# A Nanobody on the Strands and Helices of an SCP Domain

The target is an SCP domain-containing protein from an unclassified Moorena, a genus of marine cyanobacteria; the sequence used may be only one domain of it.

Target sequence: MANNSAQSWANHLASNGIFKHSNTNNVGENLFVSYTTASSVDTATLANQAVTNWYEEVSDYDYANPGFSGKTGHFTQVVWKNSTQLGCGAAQGVKTIQGRQYNAFYVVCQYGPAGNVLGQFPNNVMKP

The binder is a nanobody, a single antibody domain that meets its target mainly through three loops, CDR1, CDR2 and CDR3. Residues are numbered sequentially along each chain, not by an antibody scheme.

Starting binder sequence: DVQLVESGGGLVHPGGSLRLSCAASGRTSSIRLMGWFRQAPGKDREFVAAISWLGRITYYADSVQGRFTISRDNDKNSVYLQMNSLKPEDTAVYYCAATTSPDGTQVPPEYDYWGRGTQVTVSS

In silico complex, binder last:
């Protein structure tokens, strides 16, 4: 997987003011958006915000009952042992929320092979 | 279902310091981000600072960067805002806020829970 694919999707999200998965075949995908009045956000800062927010879902993950949950799916993809390739992109757009315009900063990361495969969580999401 | 109670506001001279506290109670396990907004008379409510639930990342508005520090006490479900080098333009009602959103949001509509606010006045 290439940064090109994740970057293209990030640009698409930003240009259209939308927040949805790309449905790219054979990749796992984590999405992040930050809404703010700030005119810019440093790329390293934005990347750290995205990964940290995804990882902090660990507080809801039950290692005794492994599996997929909407509350933990970003975390399990981040740590998925068999996902050995990563491509990420970031883009800036605008979003109107309740009649007010905000800047929107998107991060898209795509993982190959895809994680979050039912039946494979114990072997791929390991206790730290 | 989540209640937020602020404290620590008051009157202070320019250059002074205050520390705001926010105690969270109720169903706090779903919270992903807690933080502070402020509203001066005649102005819109604006972002000040936020901290992730586990405390690993913080967000600051440009206008307070380097002067304000957000922190949290893991044992007490509390968030603090240390405000140093206060200026008259920091005068506002400060609101504690929390969101269950997994996104890094710094805008009022994305926050689910709000405190009643505490007044901070910076005046000579």
């Amino acid at each position: 997987m290439a940064n090109n694919s994740a970057q293209s999707w990030a640009n698409h999200l930003a240009s259209n003011g939308i927040f949805k998965h790309s449905n790219t075949n054979n990749v796992g995908e984590n999405l992040f958006v930050s809404y703010t009045t700030a005119s810019s956000v440093d790329t390293a800062t934005l990347a750290n915000q995205a990964v940290t927010n995804w990882y902090e879902e660990v507080s809801d993950y039950d290692y005794a009952n492994p599996g997929f949950s909407g509350k933990t799916g970003h975390f399990t993809q981040v740590v998925w042992k068999n996902s050995t390739q990563l491509g990420c992109g970031a883009a800036q757009g605008v979003k109107t929320i309740q009649g007010r315009q905000y800047n929107a900063f998107y991060v898209v990361c795509q993982y190959g092979p895809a994680g979050n495969v039912l039946g494979q969580f114990p072997n791929n999401v390991m206790k730290p | 279902d989540v209640q937020l109670v602020e404290s620590g506001g008051g009157l202070v001279h320019p250059g002074g310091s205050l520390r705001l506290s926010c105690a969270a109670s109720g169903r706090t396990s779903s919270i992903r981000l807690m933080g502070w907004f402020r509203q001066a008379p005649g102005k819109d409510r604006e972002f000040v600072a936020a901290i992730s639930w586990l405390g690993r990342i913080t967000y600051y508005a440009d206008s307070v960067q380097g002067r304000f520090t957000i922190s949290r006490d893991n044992d007490k479900n509390s968030v603090y805002l240390q405000m140093n080098s206060l200026k008259p333009e920091d005068t506002a009602v400060y609101y504690c806020a929390a969101t269950t959103s997994p996104d890094g949001t710094q805008v009022p509509p994305e926050y689910d829970y709000w405190g009643r606010g505490t007044q901070v006045t910076v005046s000579s």

Every structure and every verdict on binding here is computed, not measured.

In the starting model, the binder straddles two kinds of surface. Its CDR2 lies along helical residues of the target, from Q49 to D60, where E56, E57 and D60 supply negative charge. The backbones of binder residues W53, L54 and R56 all hydrogen-bond to the target's E56, as does the side chain of S52. The binder's CDR3 runs beside target strands, pairing backbone to backbone with V33 and Y35. From CDR1, the binder's R32 forms a salt bridge with the target's D60. Each mutant below is compared with the baseline, meaning the best design so far.

## CDR3 along the target's strands

The first mutant carries P109S, near the end of the binder's CDR3. In the baseline, P109 rests against the target's I97, Q98 and Y102. Binding with P109S is predicted to improve, and the change joins the baseline. The new S109 keeps only slight contact with the target's I97 and Q98. Elsewhere, the binder's R45 gains a backbone hydrogen bond to the target's R100, while the binder's D44 loses its salt bridge with that same residue. With gains and losses so mixed, the contacts do not explain the improvement.

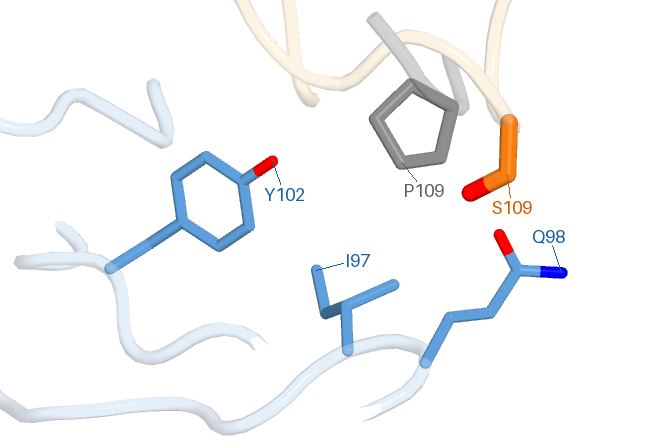
P109S beside the target's I97, Q98 and Y102, with the old side chain gray, the new one orange and the target's residues blue. Throughout, dashed lines are the polar contacts of just the one model drawn; some don't hold up in repeat predictions, and the text doesn't count them.

The next mutant tests G104L in the middle of the binder's CDR3. The baseline G104 has no side chain to offer; its backbone pairs with that of the target's V33. Grafting G104L onto the baseline is predicted to loosen the grip on the target greatly, so the baseline stays as it was. L104 does pack against the target's F32, Q49 and N53, but the backbone pairing with V33 is gone, and so is the hydrogen bond from the backbone of the binder's W53 to the target's E56. The likely reason is that the larger side chain finds greasy contact at the expense of the loop's existing fit.

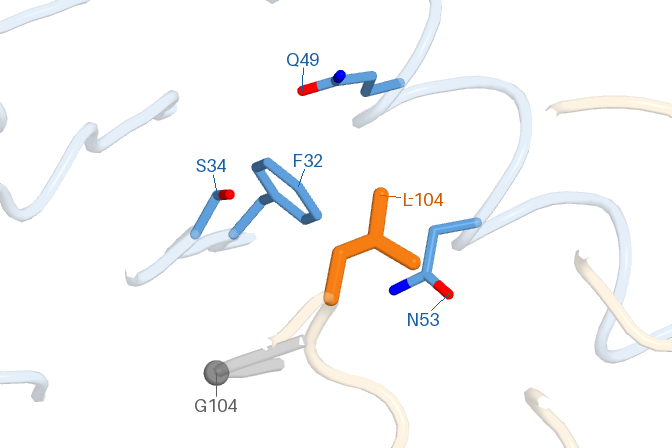
G104L with the target's F32, S34, Q49 and N53, the old binder laid onto the new pose.

## CDR2 over the helices, CDR3 at the strand edge

Two changes come together in the next mutant: R56L in CDR2 and Q106E in CDR3. The binder's R56 packs on the target's Y55 and hydrogen-bonds through its backbone to E56. The binder's Q106 packs on the target's Y35 and T36 and hydrogen-bonds to T36. As for R56L with Q106E, the binder is predicted to end up binding better, and both changes are carried forward. L56 keeps the backbone bond and packs on the target's T52 and E56. E106 still bonds to T36 and adds a hydrogen bond to the backbone of the target's T37. Nonpolar contact at 56 and polar contact at 106 may both help, but the pair does not show how much each contributes.

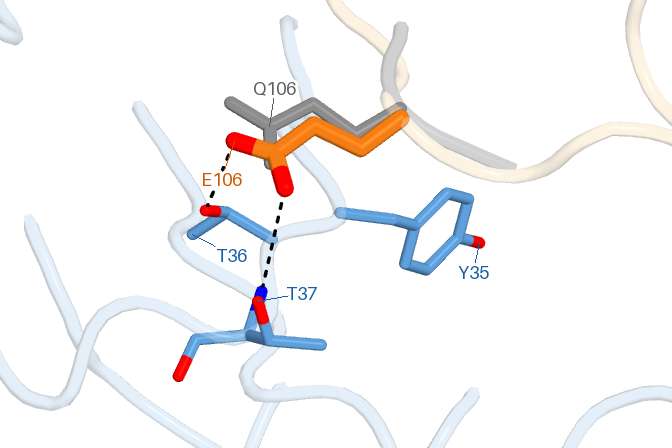
Q106E with the target's Y35, T36 and T37.

The next mutant pairs S52G with L54D, both in the binder's CDR2. In the baseline, the binder's S52 hydrogen-bonds to the target's E56, while L54 packs on that glutamate and bonds to it through its backbone. Binding with S52G and L54D is predicted to worsen greatly, and the baseline is kept. The modelled complex is too uncertain for contacts at either position to be read. Plausibly, glycine gives up the side chain that reached E56 while aspartate sets a second negative charge near it; the two effects cannot be separated.

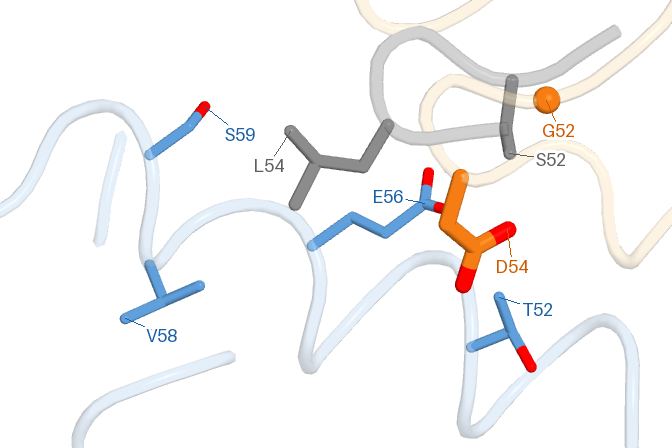
S52G and L54D with the target's T52, E56, V58 and S59.

## Charge at the helix, aromatics at the strand

The next mutant combines W53K in CDR2 with D103Y in CDR3. The binder's W53 contributes a backbone hydrogen bond to the target's E56, and the binder's D103 packs on the target's F19 and V33. Grafting W53K and D103Y onto the baseline is predicted to improve its grip on the target, and both are kept. K53 retains the backbone bond, hydrogen-bonds to the target's S59 and forms a salt bridge with D60. Y103 adds F32 to the target residues it packs on. The binder's R32 gives up D60 and pairs instead with the target's E57. Lysine's positive charge suits this acidic stretch and tyrosine's ring suits the aromatic neighbors, though the shares of the two changes remain unknown.

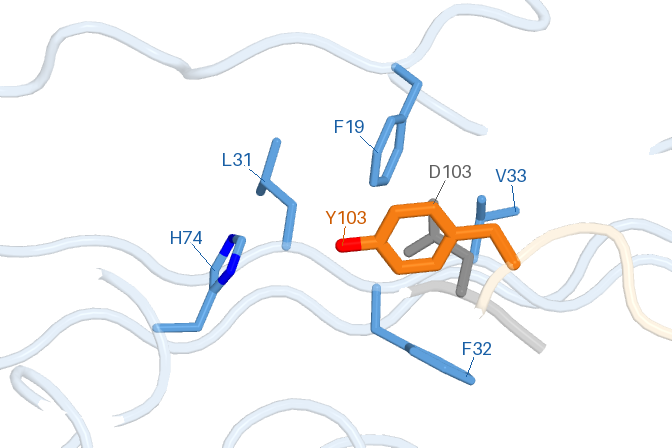
D103Y with the target's F19, L31, F32, V33 and H74.

R32Y in CDR1 and L54R in CDR2 make up the next mutant. The binder's R32 hydrogen-bonds to the backbone of the target's N53 and forms a salt bridge with E57; the binder's L54 packs on the target's E56 and bonds to it through its backbone. As for R32Y with L54R, the binder is predicted to end up binding worse, and neither is adopted. Y32 still bonds to the N53 backbone and packs on that residue, but the salt bridge with E57 is lost. R54 makes the same contacts as L54 did. The missing charge pair is the likelier cause, though this mutant cannot prove it.

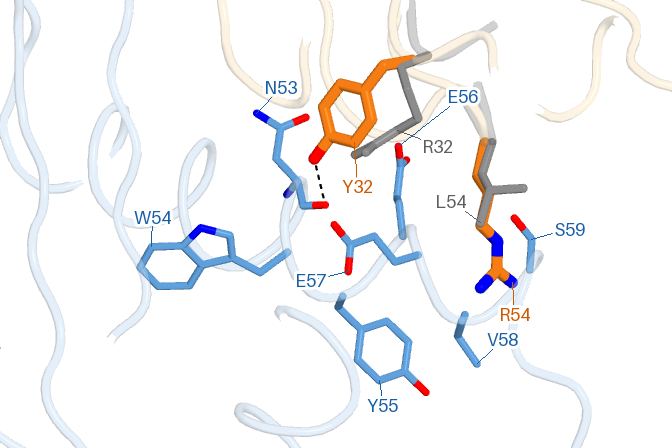
R32Y and L54R with the target's N53, W54, Y55, E56, E57, V58 and S59.

The next mutant brings together Y59D, at the edge of CDR2, and Y103W in CDR3. The binder's Y59 packs on the target's Q49 and hydrogen-bonds to N53, while the binder's Y103 packs on F19, F32 and V33. Binding with Y59D and Y103W is predicted to worsen greatly, and the baseline is unchanged. D59 has no steady contact with the target. W103 keeps F32 and meets H74, but leaves F19 and V33. Aspartate is probably too small to replace tyrosine's contacts, and tryptophan's bulk may not fit where tyrosine did; the mutant does not apportion the loss.

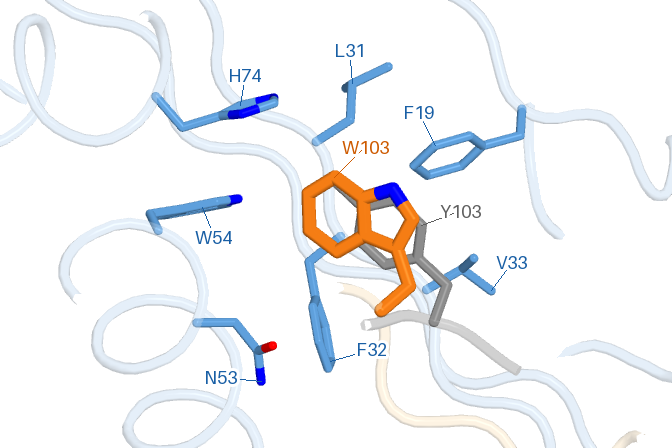
Y103W with the target's F19, L31, F32, V33, N53, W54 and H74.

Here Y59L is the only change. The binder's Y59 again starts out packed on the target's Q49 and hydrogen-bonded to N53. Grafting Y59L onto the baseline is predicted to loosen its grip on the target, and the change is dropped. L59 only grazes Q49 and cannot make the hydrogen bond to N53. The binder's I57 now packs on N53, without rescuing the prediction. Losing both the ring and the hydroxyl is a reasonable explanation.

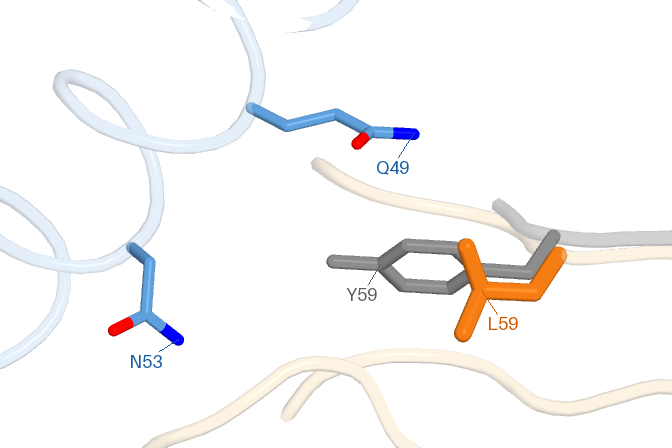
Y59L with the target's Q49 and N53.

Next comes Y103R alone. The tyrosine it replaces packs on the target's F19, F32 and V33. As for Y103R, the binder is predicted to end up binding worse, so Y103 stays. R103 still packs on F19 and V33 but loses F32, and the binder's R32 loses its salt bridge with the target's E57. A charged, nonaromatic side chain is probably a poorer partner for this greasy patch, and the added positive charge brings no new salt bridge.

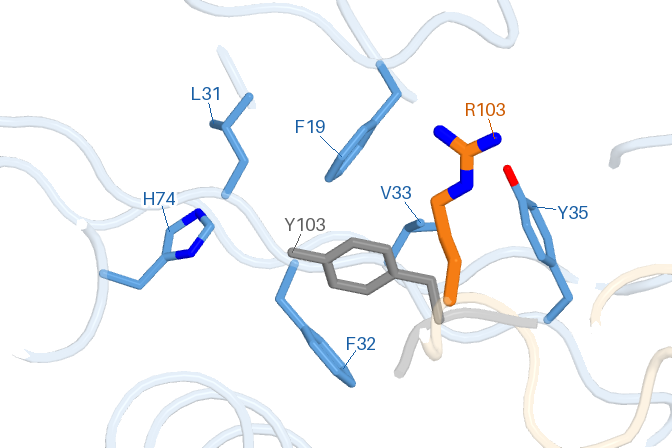
Y103R with the target's F19, L31, F32, V33, Y35 and H74.

## Position 104, between strand and helix

This mutant places G104L on the present baseline, which differs from the earlier one at binder positions 53, 56, 103 and 106. Here the binder's G104 makes only light contact with the target's Y35. Binding with G104L is predicted to improve, and the change is carried forward. L104 packs on the target's F32, S34 and Q49, and its backbone pairs with V33 and Y35. In the earlier test the leucine also found packing, but without the V33 pairing. The side chain probably pays off when the loop can hold it without giving up its backbone bonds; which of the intervening changes allows this is unknown.

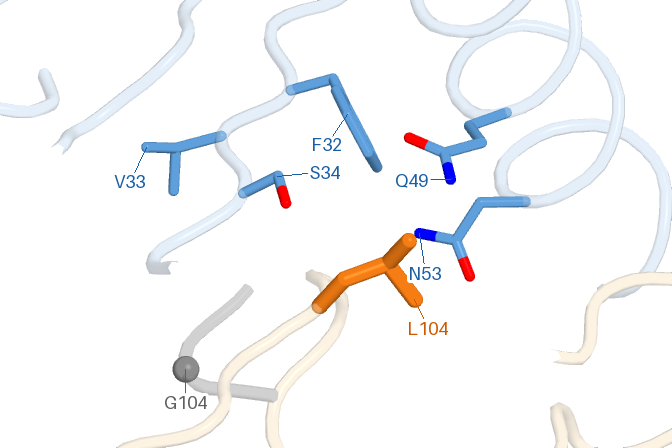
G104L with the target's F32, V33, S34, Q49 and N53, the old binder laid onto the new pose.

## CDR2 side chains facing the helices

The next mutant has S52T. The binder's S52 hydrogen-bonds to the target's E56. Grafting S52T onto the baseline is predicted to leave its grip on the target about the same, and serine is retained. T52 keeps the hydrogen bond and also packs on E56, while the binder's R32 stops packing on the target's E57. Threonine has the same hydroxyl as serine, which probably explains the small effect.

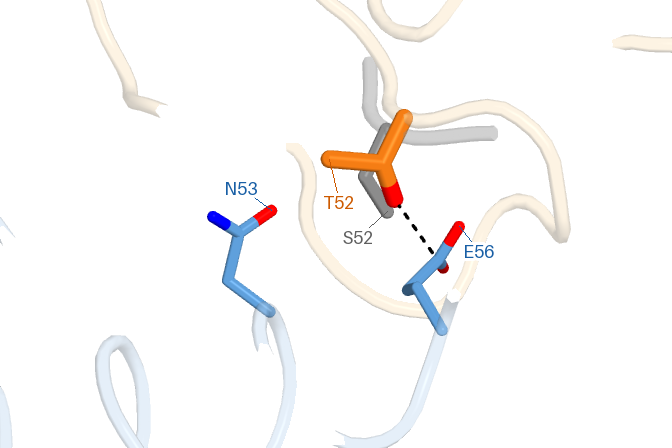
S52T with the target's N53 and E56.

I57V is the next change, one carbon shorter in the side chain. The binder's I57 packs on the target's Q49, T52 and N53. As for I57V, the binder is predicted to end up binding much worse, and isoleucine stays. V57 still packs on Q49 and T52 but no longer on N53. The shorter side chain likely explains the lost contact, though that seems a small loss for so large a drop.

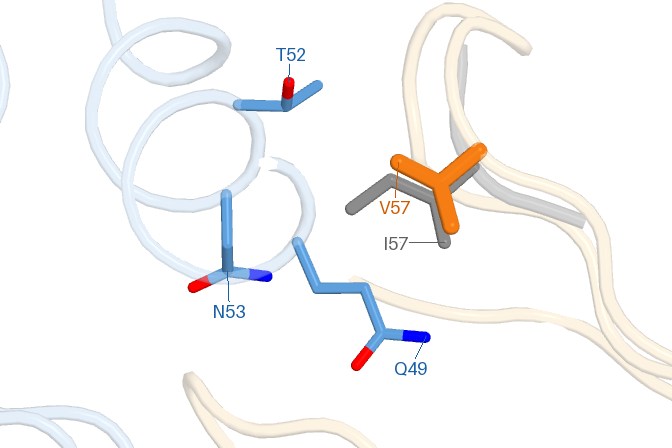
I57V with the target's Q49, T52 and N53.

The next mutant repeats I57V and adds E110R, near the end of CDR3. The binder's I57 makes the contacts just described, while E110 lightly touches the target's Y35 and I97. Binding with I57V and E110R is predicted to worsen, and the baseline stands. V57 again misses N53. R110 touches Y35, K95 and I97 only lightly, and the backbone pairing between the binder's L104 and the target's V33 is lost. The drop is smaller than with I57V alone, but E110R is never tested by itself, so any benefit from it is unproven.

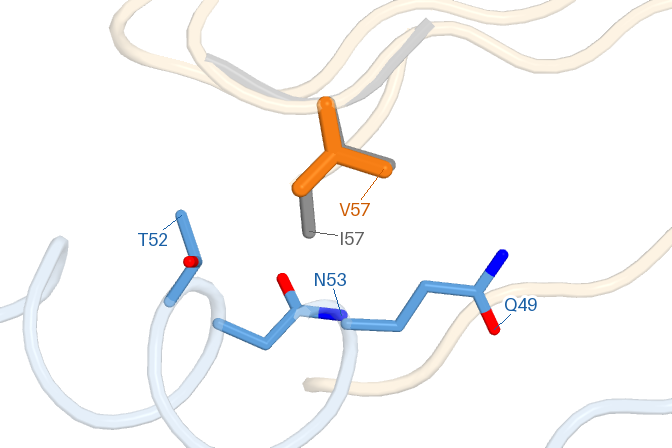
I57V, in the mutant that also carries E110R, with the target's Q49, T52 and N53.

## The basic and greasy anchors

K53R and L104T are combined next. The binder's K53 bonds to the target's E56 through its backbone, hydrogen-bonds to S59 and forms a salt bridge with D60. The binder's L104 packs on F32, S34 and Q49 and pairs with V33 and Y35. Grafting K53R and L104T onto the baseline is predicted to loosen its grip on the target, and neither is kept. R53 preserves all the contacts of K53. T104 keeps the backbone pairing and gains a hydrogen bond to N53, but no longer packs on Q49. Threonine's smaller, more polar side chain is the likelier weakness, though the pair is not separated.

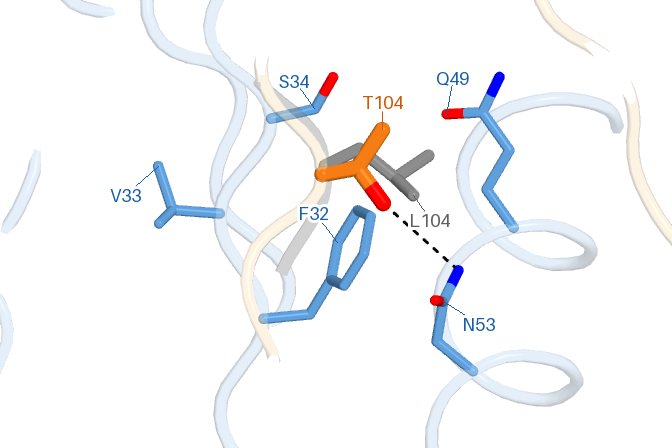
L104T with the target's F32, V33, S34, Q49 and N53.

L56R and I57L form the next mutant. The binder's L56 packs on the target's T52 and E56 and has a backbone bond to E56; the binder's I57 packs on Q49, T52 and N53. As for L56R with I57L, the binder is predicted to end up binding worse, and the baseline remains. R56 keeps the backbone bond and T52 but no longer packs on E56. L57 loses N53, just as valine did. Leucine's different branching may fit less well at 57, but either change could be responsible.

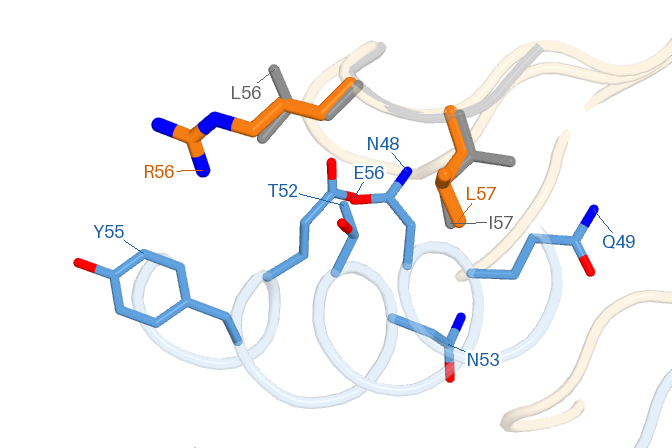
L56R and I57L with the target's N48, Q49, T52, N53, Y55 and E56.

T105K, in CDR3, follows. The binder's T105 packs on the target's Y35. Binding with T105K is predicted to worsen, and threonine is kept. K105 barely meets Y35. The binder's Y59 regains contact with the target's Q49 and N53, but the binder's I57 loses N53. Lysine's charge may suit the tyrosine less well, yet the mixed contacts do not fully explain the result.

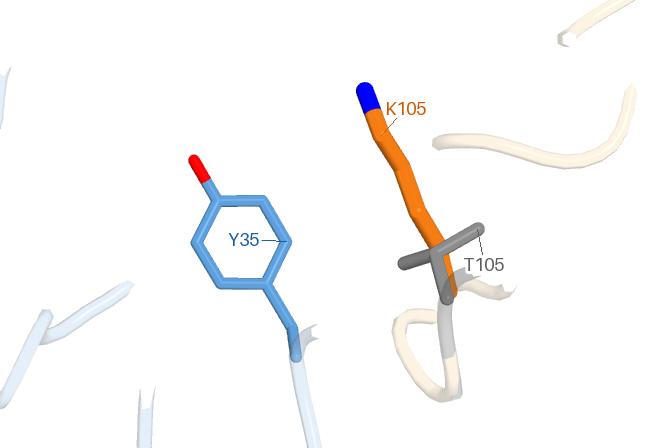
T105K with the target's Y35.

## What this target wants from a binder

The overall best design is the baseline after G104L. It differs from the start by P109S, R56L, Q106E, W53K, D103Y and G104L, and is predicted to bind far better than the starting design.

Final binder sequence: DVQLVESGGGLVHPGGSLRLSCAASGRTSSIRLMGWFRQAPGKDREFVAAISKLGLITYYADSVQGRFTISRDNDKNSVYLQMNSLKPEDTAVYYCAATTSPYLTEVPSEYDYWGRGTQVTVSS

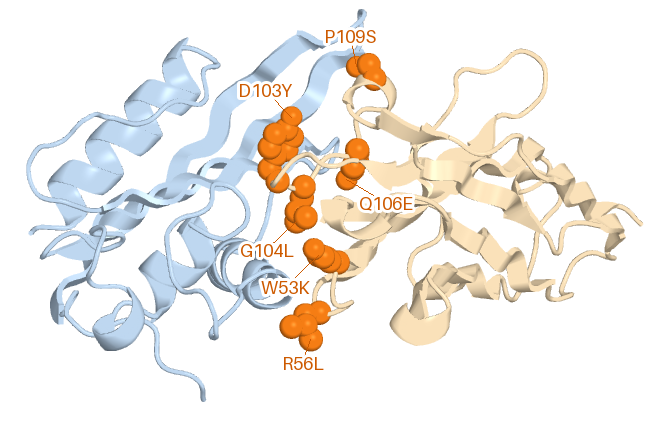
The whole final complex, target pale blue and binder pale orange, with the side chains that differ from the start as orange spheres.

Toward the acidic helical stretch, the predictions favor positive charge on the binder: R32 facing the target's E57, and K53 facing S59 and D60. Arginine at 53 makes the same contacts, but was tested only alongside L104T. At 52, a small hydroxyl side chain that reaches E56 serves well, whether serine or threonine. Introducing negative charge at 54 looks risky, though that evidence comes from a paired change.

Between these polar contacts, the predictions favor nonpolar side chains of particular shape. Isoleucine at 57 outperforms valine, and leucine also looks weaker there in a paired test. Leucine at 56 is preferred to arginine in both comparisons, each of which included another change.

Along the strands, the predictions favor tyrosine at 103, near aromatic and greasy target residues, and leucine at 104, provided the loop keeps its backbone pairing with V33 and Y35. Glutamate at 106, which bonds to T36 and T37, belongs to a favorable pair, while threonine at 105 is preferred to lysine. Tyrosine at 59 was better than leucine when tested, although it has no steady contact in the final model. The benefit of serine at 109 remains unexplained.

The broader lesson is to match charge to the acidic helices and greasy surface to the strands, to protect the backbone bonds, and to retest a change when its surroundings have changed.